User: The target is an HTH MarR-type domain-containing protein from Thermoactinomyces, possibly just one domain of it: MTFDHENIITNIQMKQYAITRRIGQHITTALSEIGLTRAQFHILNYIGSSDRCRATDIANMMEVKPSAVTLMIDRLEAHQWVRRSQDAFDRRVVVIELTEEGKNILSKAKKISEEVVKHYLSNLSQDDLIRLLEIYEKLERIVNDEKRAE

The starting minibinder is: SGREAYAEFLEEYDKLFFEAVRENDGEFVEELDDLLLEVMKAKTKEEKIEALKKIIDLAKKNGVKVAQAFYDFIKELQ

In silico complex, binder last:
């Protein structure tokens, strides 16, 4: 079988899509077992990794209007995963923080996500994993270099 | 498969939920959130099917068509 450059790139693109979709589906169903959607996981992870997370920060991350993000925050608060509080330096600013329950479910979700990915990747040899990592690091540099040149 | 059908439902539910958020429809968002929890907590196939039907009826009430994945998941449970 003869592969040309375009056929190889197309095949890689198709494989990447299929693999990402299948692993993502597994994560999605696994998260449902702890009562969490993938969307909720993504938002909680953003809040937990942010120092002073405001509703506008979440709106920007989600690419939605601030008014729409309020509905999402209301639902997370109803689940007791987040709370609204006043900023320590400017009381007019509302900060969104994880509650203890929010920290606990985020920790569980991260572990679930990691274990699903590990389940699949552990079928590869150490040598293959190292080569895969090198390829992804090269791609990451290419993408990041292009973004900086803009 | 049953896992695949469930995953596809959850994916399409998230799209429906996000659309309700983008439309700033607070009551629809709240009801969708509560009903999904009913699906996740259901202990029998019958309870799960009933919760799914409530989501479909709620979407119809709000003038929104659900994706085929909702019906496919019900069929898989039957």
């Amino acid at each position: 079988m003869t592969f040309d450059h375009e056929n190889i790139i197309t095949n890689i693109q198709m494989k990447q899509y299929a693999i990402t979709r299948r692993i993502g589906q597994h994560i999605t169903t696994a998260l449902s077992e702890i009562g969490l959607t993938r969307a909720q996981f993504h938002i909680l992870n953003y809040i937990g990794s942010s120092d002073r997370c405001r509703a506008t920060d979440i709106a920007n991350m989600m690419e939605v209007k601030p008014s729409a993000v309020t509905l999402m925050i209301d639902r997370l608060e109803a689940h007791q995963w987040v709370r609204r509080s006043q900023d320590a330096f400017d009381r007019r600013v509302v900060v969104i923080e994880l509650t203890e329950e929010g920290k606990n479910i985020l920790s569980k979700a991260k572990k679930i996500s990691e274990e699903v990915v590990k389940h699949y990747l552990s079928n590869l040899s150490q040598d293959d994993l190292i080569r895969l990592l090198e390829i992804y690091e090269k791609l990451e540099r290419i993408v990041n270099d292009e973004k900086r040149a803009e | 498969s049953g896992r695949e059908a469930y995953a596809e439902f959850l994916e399409e539910y998230d799209k429906l939920f996000f659309e309700a958020v983008r439309e700033n429809d607070g009551e629809f968002v709240e009801e969708l959130d509560d009903l999904l929890l009913e699906v996740m907590k259901a202990k029998t196939k019958e309870e799960k099917i009933e919760a799914l039907k409530k989501i479909i009826d709620l979407a119809k009430k709000n003038g929104v068509k659900v994706a085929q994945a909702f019906y496919d998941f019900i069929k898989e449970l039957q």

Where do they meet?

Advisor: The site is mostly helical. The binder's first helix runs past target Arg21, Gln25, Thr28, Thr29 and Ser32, then on to Met62, Ala68 and Met72. Its second helix meets target Leu71, Arg75 and His79, along with Ser32 and Gly35. All structures and outcomes here are computed, so they are plausible but untested by experiment.

User: Each round mutates the parent, the best binder so far. Glu11, on the first helix, forms a salt bridge with target Arg21. Does Glu11Asp favour or disfavour complex formation?

Advisor: It is predicted to disfavour it strongly, and no reliable pose emerges. Aspartate keeps the charge but is one carbon shorter, and it suits helices less well. Either could contribute.

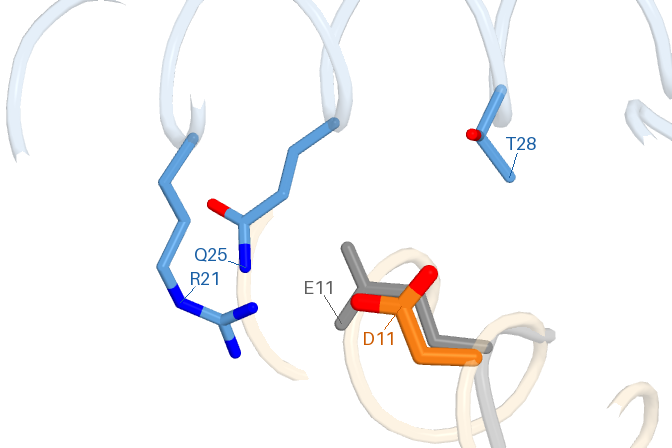
Glu11Asp is laid onto the parent's pose near target Arg21, Gln25 and Thr28, with the old side chain gray, the new one orange and target residues blue. The close-ups each come from a single predicted structure, whose polar contacts are dashed; the text counts only contacts that most of the models share.

User: Met40, on the second helix, rests against target Ser32 and Gly35. Would swapping the parent for Met40Phe improve our hit?

Advisor: Yes, it is a predicted improvement, and this becomes the parent. Phe40 touches the same residues. Glycine has no side chain, so it plausibly leaves a shallow surface that a flat ring covers better than flexible methionine.

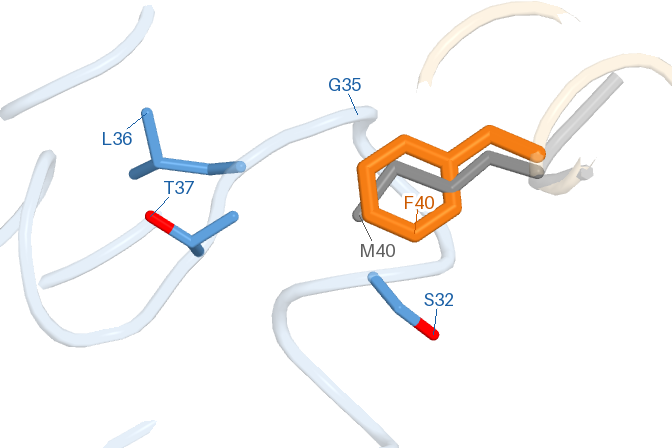
Met40Phe is shown with target Ser32, Gly35, Leu36 and Thr37.

User: Asp33, also on the second helix, lies against target Arg75 and His79, making a salt bridge to the first and a hydrogen bond to the second. Is Asp33Asn likely to strengthen binding?

Advisor: No, it probably weakens it greatly, and the model cannot place the binder with confidence. Asparagine is nearly the same size but neutral, which suggests that the charge facing Arg75 matters.

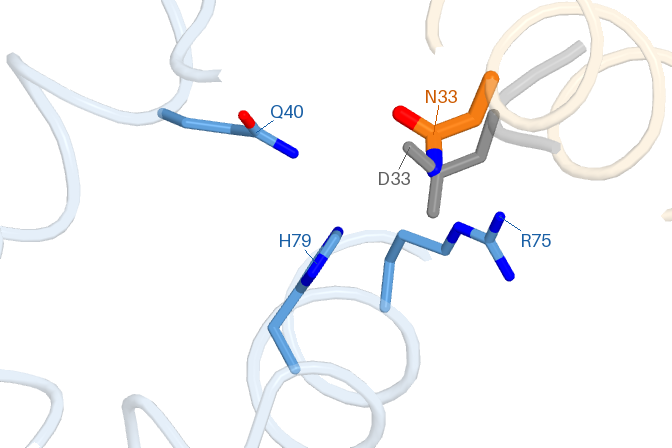
Asp33Asn is shown with target Gln40, Arg75 and His79.

User: Val21, late in the first helix, touches target Ala68. If the binder carried Val21Phe, would binding get stronger?

Advisor: No, it is expected to weaken sharply. Yet the ring reaches target Met62, Val64, Ala68, Val69 and Met72, and binder Glu4 gains a salt bridge to target Arg22. Those additions don't explain the loss, though the ring may crowd a spot suited to valine.

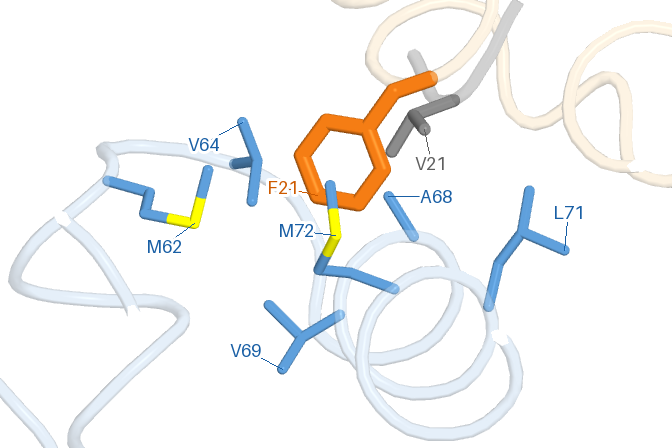
Val21Phe is shown with target Met62, Val64, Ala68, Val69, Leu71 and Met72.

User: On the first helix, Glu4 grazes target Gln25, Glu8 grazes Arg21 and Gln25, and Phe17 sits against Met72. Would Glu4Gln, Glu8Trp and Phe17Asp together bind less well than the parent?

Advisor: Yes, far less well by prediction, with no dependable pose. Putting a carboxylate against greasy methionine could be costly, but the blame can't be assigned to one mutation.

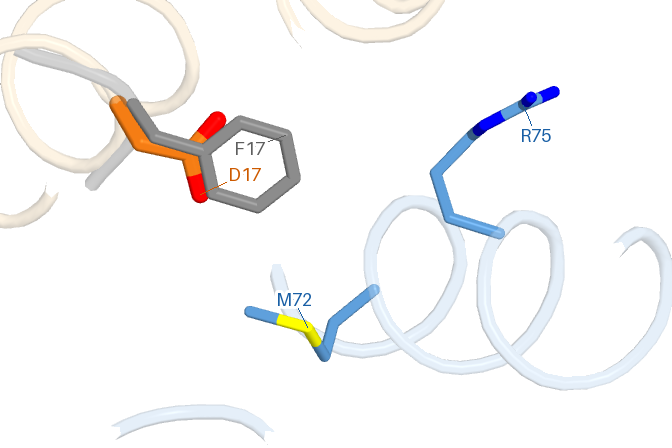
Phe17Asp is laid onto the parent's pose beside target Met72 and Arg75.

User: Glu8 skims target Arg21 and Gln25, Glu11 pairs with Arg21, and Asp33 holds Arg75 and His79. True or false: Glu8Asn with Glu11Trp and Asp33Trp strengthens binding.

Advisor: False; modelled binding gets much weaker, and the binder's placement is uncertain. The acidic partners of Arg21 and Arg75 both give way to bulky rings, probably a poor match for these charged patches.

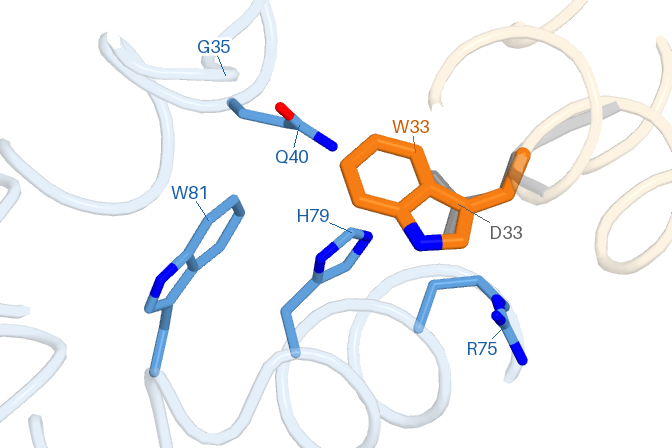
Asp33Trp is laid onto the parent's pose near target Gln40, Arg75, His79 and Trp81.

User: Phe40 covers target Ser32 and Gly35. Is complex formation favoured or disfavoured by Phe40Ile?

Advisor: Heavily disfavoured, the model predicts. Ile40 keeps Ser32 but loses Gly35. Being hydrophobic is apparently not enough, and a side chain that branches near the backbone may lack the reach.

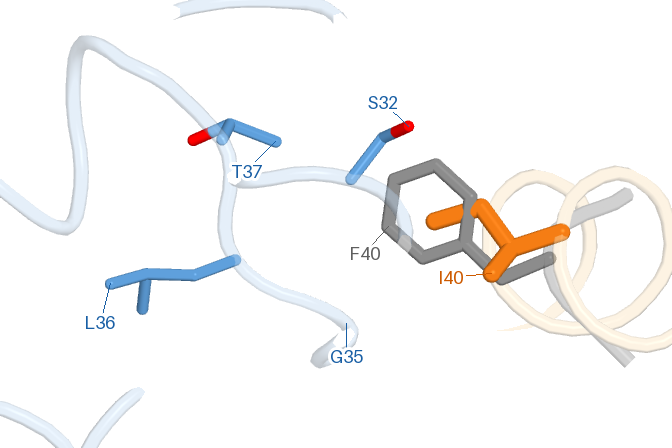
Phe40Ile is shown with target Ser32, Gly35, Leu36 and Thr37.

User: Glu11 bridges to target Arg21. Would replacing the parent with Glu11Gly be an improvement?

Advisor: No, it is a predicted setback. Gly11 has no lasting target contact, although binder Glu8 gains a hydrogen bond to target Gln25. The missing bridge is a likely cause. Still, glycine fares less badly than aspartate, so that bridge can't be the whole story.

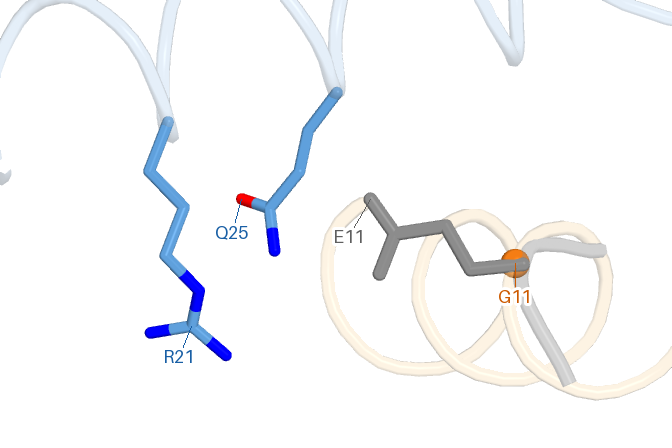
Glu11Gly is shown with target Arg21 and Gln25.

User: In the binder's loop, Asn24 brushes target Ser67, Ala68 and Leu71, and Asp25 brushes Leu71. Glu30, on the second helix, leans on Arg75. Are Asn24Val, Asp25Ile and Glu30Asp together likely to strengthen binding?

Advisor: No, they probably weaken it severely, leaving no trustworthy pose. Asparagine and aspartate often support turns that valine and isoleucine fit poorly, so the loop may suffer, but Glu30Asp could also contribute.

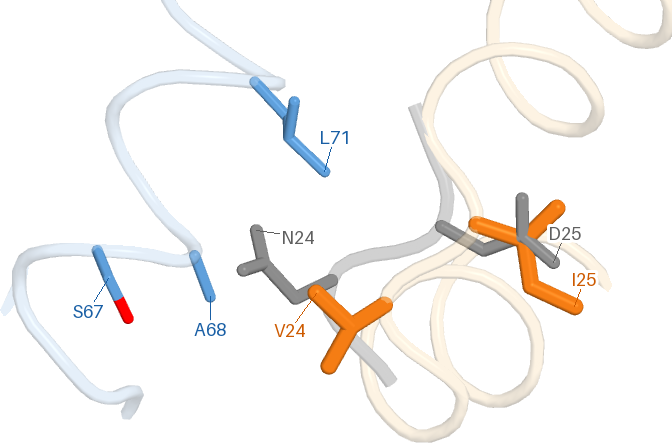
Asn24Val and Asp25Ile are laid onto the parent's pose near target Ser67, Ala68 and Leu71.

User: Early in the first helix, Arg3 now hydrogen-bonds to target His26 and lies against it and Thr29. Ala7 touches Gln25, and Glu11 pairs with Arg21. With Arg3Gln, Ala7Gln and Glu11Phe, would binding get stronger?

Advisor: No, it is computed to be far weaker, without a convincing pose. Glu11's bridge is no longer possible and position 7 gets bulkier, but the separate effects are unknown.

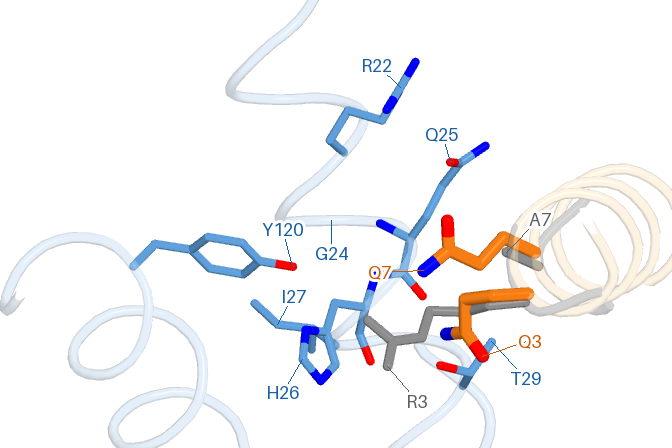
Arg3Gln and Ala7Gln are laid onto the parent's pose near target Arg22, Gln25, His26 and Thr29.

User: Glu30 rests against target Arg75. Would the Glu30Lys variant bind less well than the parent?

Advisor: No, it is predicted to bind about as well, and the parent stays. Lys30 still lies against Arg75 despite the reversed charge. That suggests the contact relies on the side chain's carbon stretch, unlike Asp33's salt bridge nearby.

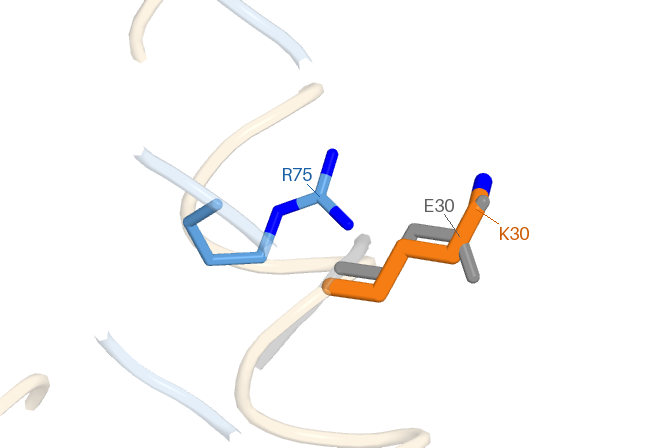
Glu30Lys is shown with target Arg75.

User: Leu10, on the first helix, nestles against target Thr28. True or false: Leu10Phe strengthens binding.

Advisor: False; predicted binding drops steeply. Phe10 touches Thr28 and Ser32, while binder Tyr6 loses its hydrogen bond to Ser32. Binder Arg3 gains a backbone hydrogen bond with target Thr29, and Glu4 a salt bridge to target Arg22. The ring may shift how the helix sits.

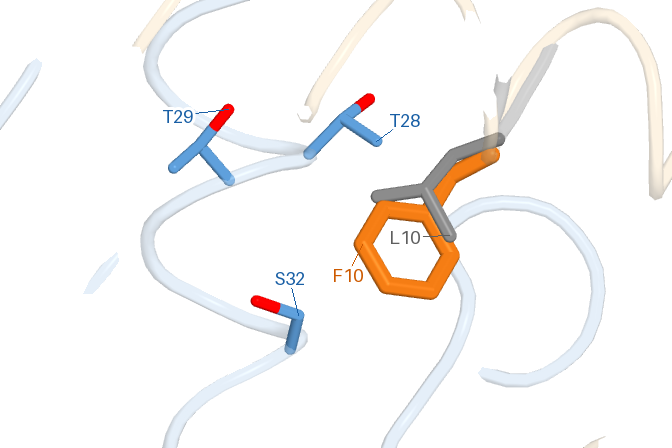
Leu10Phe is shown with target Thr28, Thr29 and Ser32.

User: Asp33 packs against and bonds to both target Arg75 and His79. Does Asp33Glu favour or disfavour the complex?

Advisor: It disfavours it in the model, though less than asparagine does. Glu33 keeps the salt bridge and hydrogen bond but no longer packs against His79. The charge seems to matter most, with aspartate's shorter length giving the closer fit.

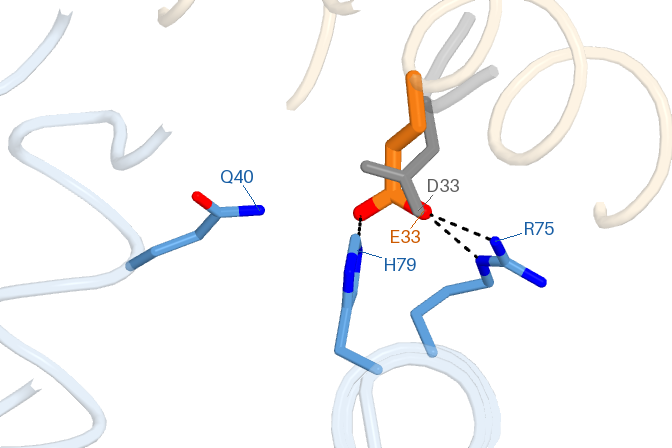
Asp33Glu is shown with target Gln40, Arg75 and His79.

User: Glu11 pairs with target Arg21, Phe18 on the first helix contacts Ala39, Met62 and Met72, and Phe40 covers Ser32 and Gly35. Would switching to Glu11Val, Phe18Met and Phe40Tyr improve our hit?

Advisor: No, the prediction is a step back. Met18 and Tyr40 keep the old contacts, but Val11 only grazes target Gln25. Binder Leu10 gains target Ser32 and Val21 gains Met72, while Arg3 lets go of His26 and Thr29. The lost bridge may contribute, though no mutation is isolated.

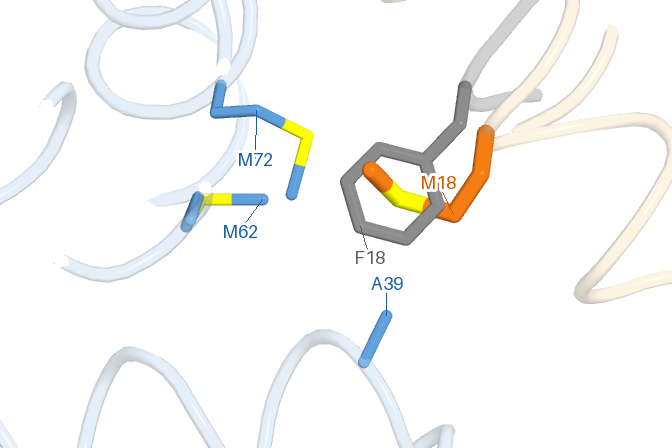
Phe18Met is shown with target Ala39, Met62 and Met72.

User: Arg3 engages target His26 and Thr29, Glu8 lightly touches Arg21 and Gln25, and Phe40 lies over Ser32 and Gly35. Are Arg3Asn, Glu8Ser and Phe40Val together likely to strengthen binding?

Advisor: No, they probably weaken it a great deal, and the pose is unreliable. Every one shortens a side chain. Valine may share isoleucine's trouble at position 40, but the other mutations could matter too.

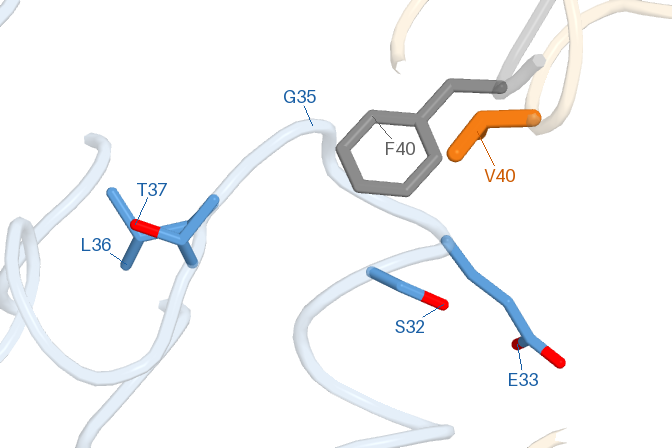
Phe40Val is shown with target Ser32, Gly35, Leu36 and Thr37.

User: Leu10 contacts target Thr28. If the binder carried Leu10Ile, would it hold on more strongly?

Advisor: No, its predicted hold is much weaker. Ile10 still touches Thr28. Binder Ala7 gains Thr28 and Phe40 gains target Thr37, while Arg3 loses its hydrogen bond to His26. These shifts hardly explain so large a drop, but alongside Leu10Phe they suggest that leucine's particular shape matters.

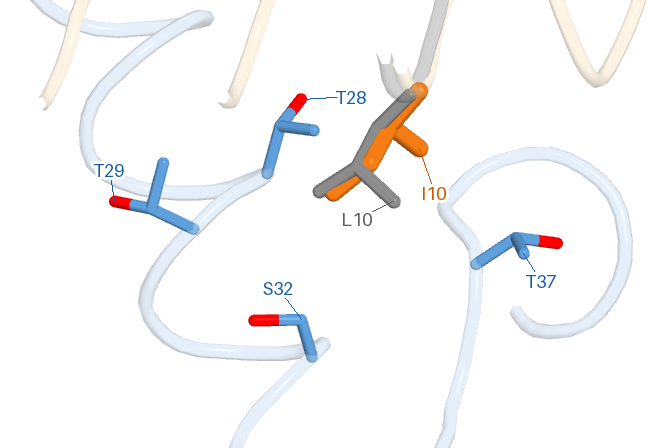
Leu10Ile is shown with target Thr28, Thr29, Ser32 and Thr37.

User: Arg3 meets target His26 and Thr29, Ala7 meets Gln25, and Glu11 bridges to Arg21. Would a variant with Arg3Phe, Ala7Ser and Glu11Gln bind less well than the parent?

Advisor: Yes, it is expected to bind much less well. Phe3 spreads over target Arg22, Gln25, His26 and Thr29, Ser7 keeps Gln25, and binder Glu4 gains a bridge to target Arg22. But the His26 hydrogen bond is gone and Gln11 has no stable contact, so wider packing may not replace the lost polar pairings.

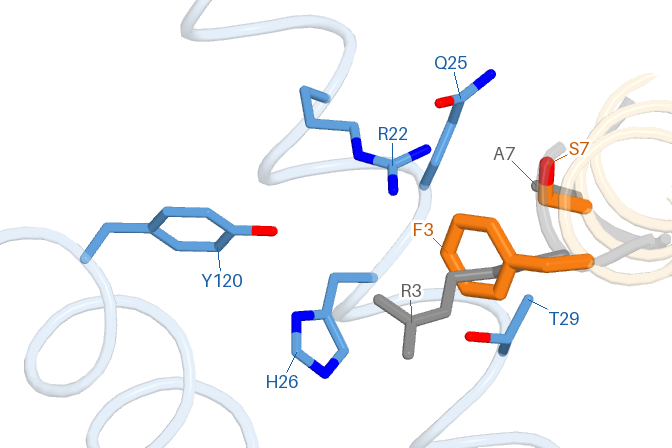
Arg3Phe and Ala7Ser are shown with target Arg22, Gln25, His26 and Thr29.

User: Asp14, on the first helix, grazes target Thr37, Arg38 and Ala39. Asn24 skims Ser67, Ala68 and Leu71, and Glu30 leans on Arg75. True or false: Asp14Gln with Asn24Gly and Glu30Trp strengthens binding.

Advisor: False; computed binding falls sharply, and the model finds no pose it trusts. Tryptophan might crowd Arg75, or the lightly touching residues may matter more than they appear to. The contacts can't settle it.

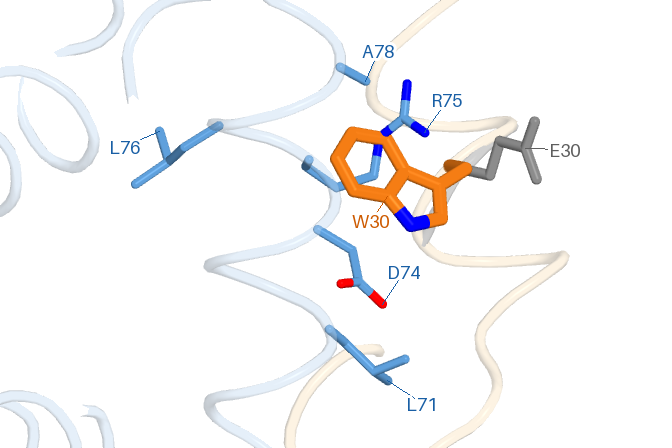
Glu30Trp is laid onto the parent's pose near target Leu71, Asp74, Arg75 and Ala78.

User: Glu30 touches target Arg75, while Leu37 on the second helix and Leu52 on the third have no persistent target contact. Do Glu30Lys, Leu37Gln and Leu52Ala together favour or disfavour complex formation?

Advisor: They are predicted to favour it, and this becomes the parent. Lys30 stays against Arg75, Gln37 reaches target His79, and Ala52 remains out of contact. Binder Phe40 extends onto target Leu36 and Thr37, and Glu4 bridges to target Arg22. Glutamine may suit the polar histidine, and Glu30Lys alone is neutral, but no single mutation can be credited.

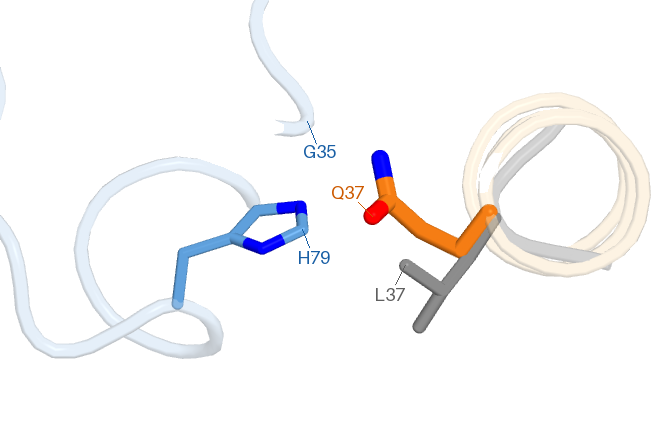
Leu37Gln is shown with target Gly35 and His79.

User: Which design is best overall?

Advisor: That last one, which carries Glu30Lys, Leu37Gln, Met40Phe and Leu52Ala. It is predicted to bind far better than the start, with a confidently modelled interface: SGREAYAEFLEEYDKLFFEAVRENDGEFVKELDDLLQEVFKAKTKEEKIEAAKKIIDLAKKNGVKVAQAFYDFIKELQ

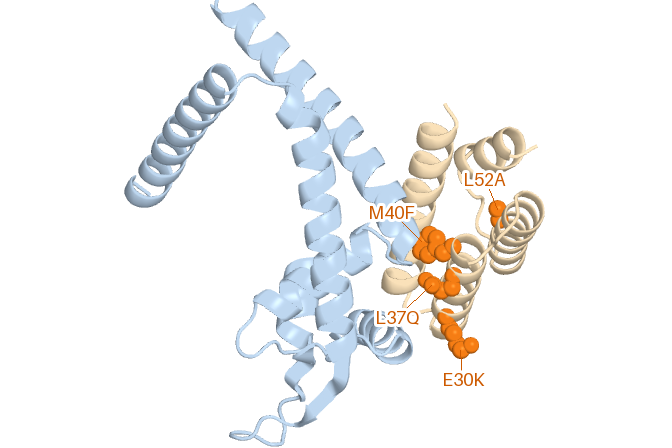
The final complex has the target in pale blue and the binder in pale orange, with orange spheres marking side chains that differ from the start.

User: What does this target want from a binder?

Advisor: The predictions favour acids of the right length facing its arginines: Glu11 at target Arg21, and Asp33 at target Arg75 and His79. In the final model, binder Glu8, Glu4 and Asp34 also bridge to target Arg21, Arg22 and Arg75 respectively, though none is tested alone.

They also favour closely fitted hydrophobic side chains: Phe40's flat ring over target Ser32 and Gly35, Leu10 against Thr28, and a small Val21 against Ala68. Binder Phe17 and Phe18 cover the patch around target Met72, and Arg3 and Tyr6 hydrogen-bond to target His26 and Ser32, with less direct evidence for their importance. Position 30 accepts glutamate or lysine, and Gln37 beside target His79 is part of a favourable combination.

The changes to avoid, by these predictions, are neutralising or resizing the acids at 11 and 33, putting isoleucine at 10 or 40, and putting phenylalanine at 10 or 21, where a ring touches more of the target yet fares much worse.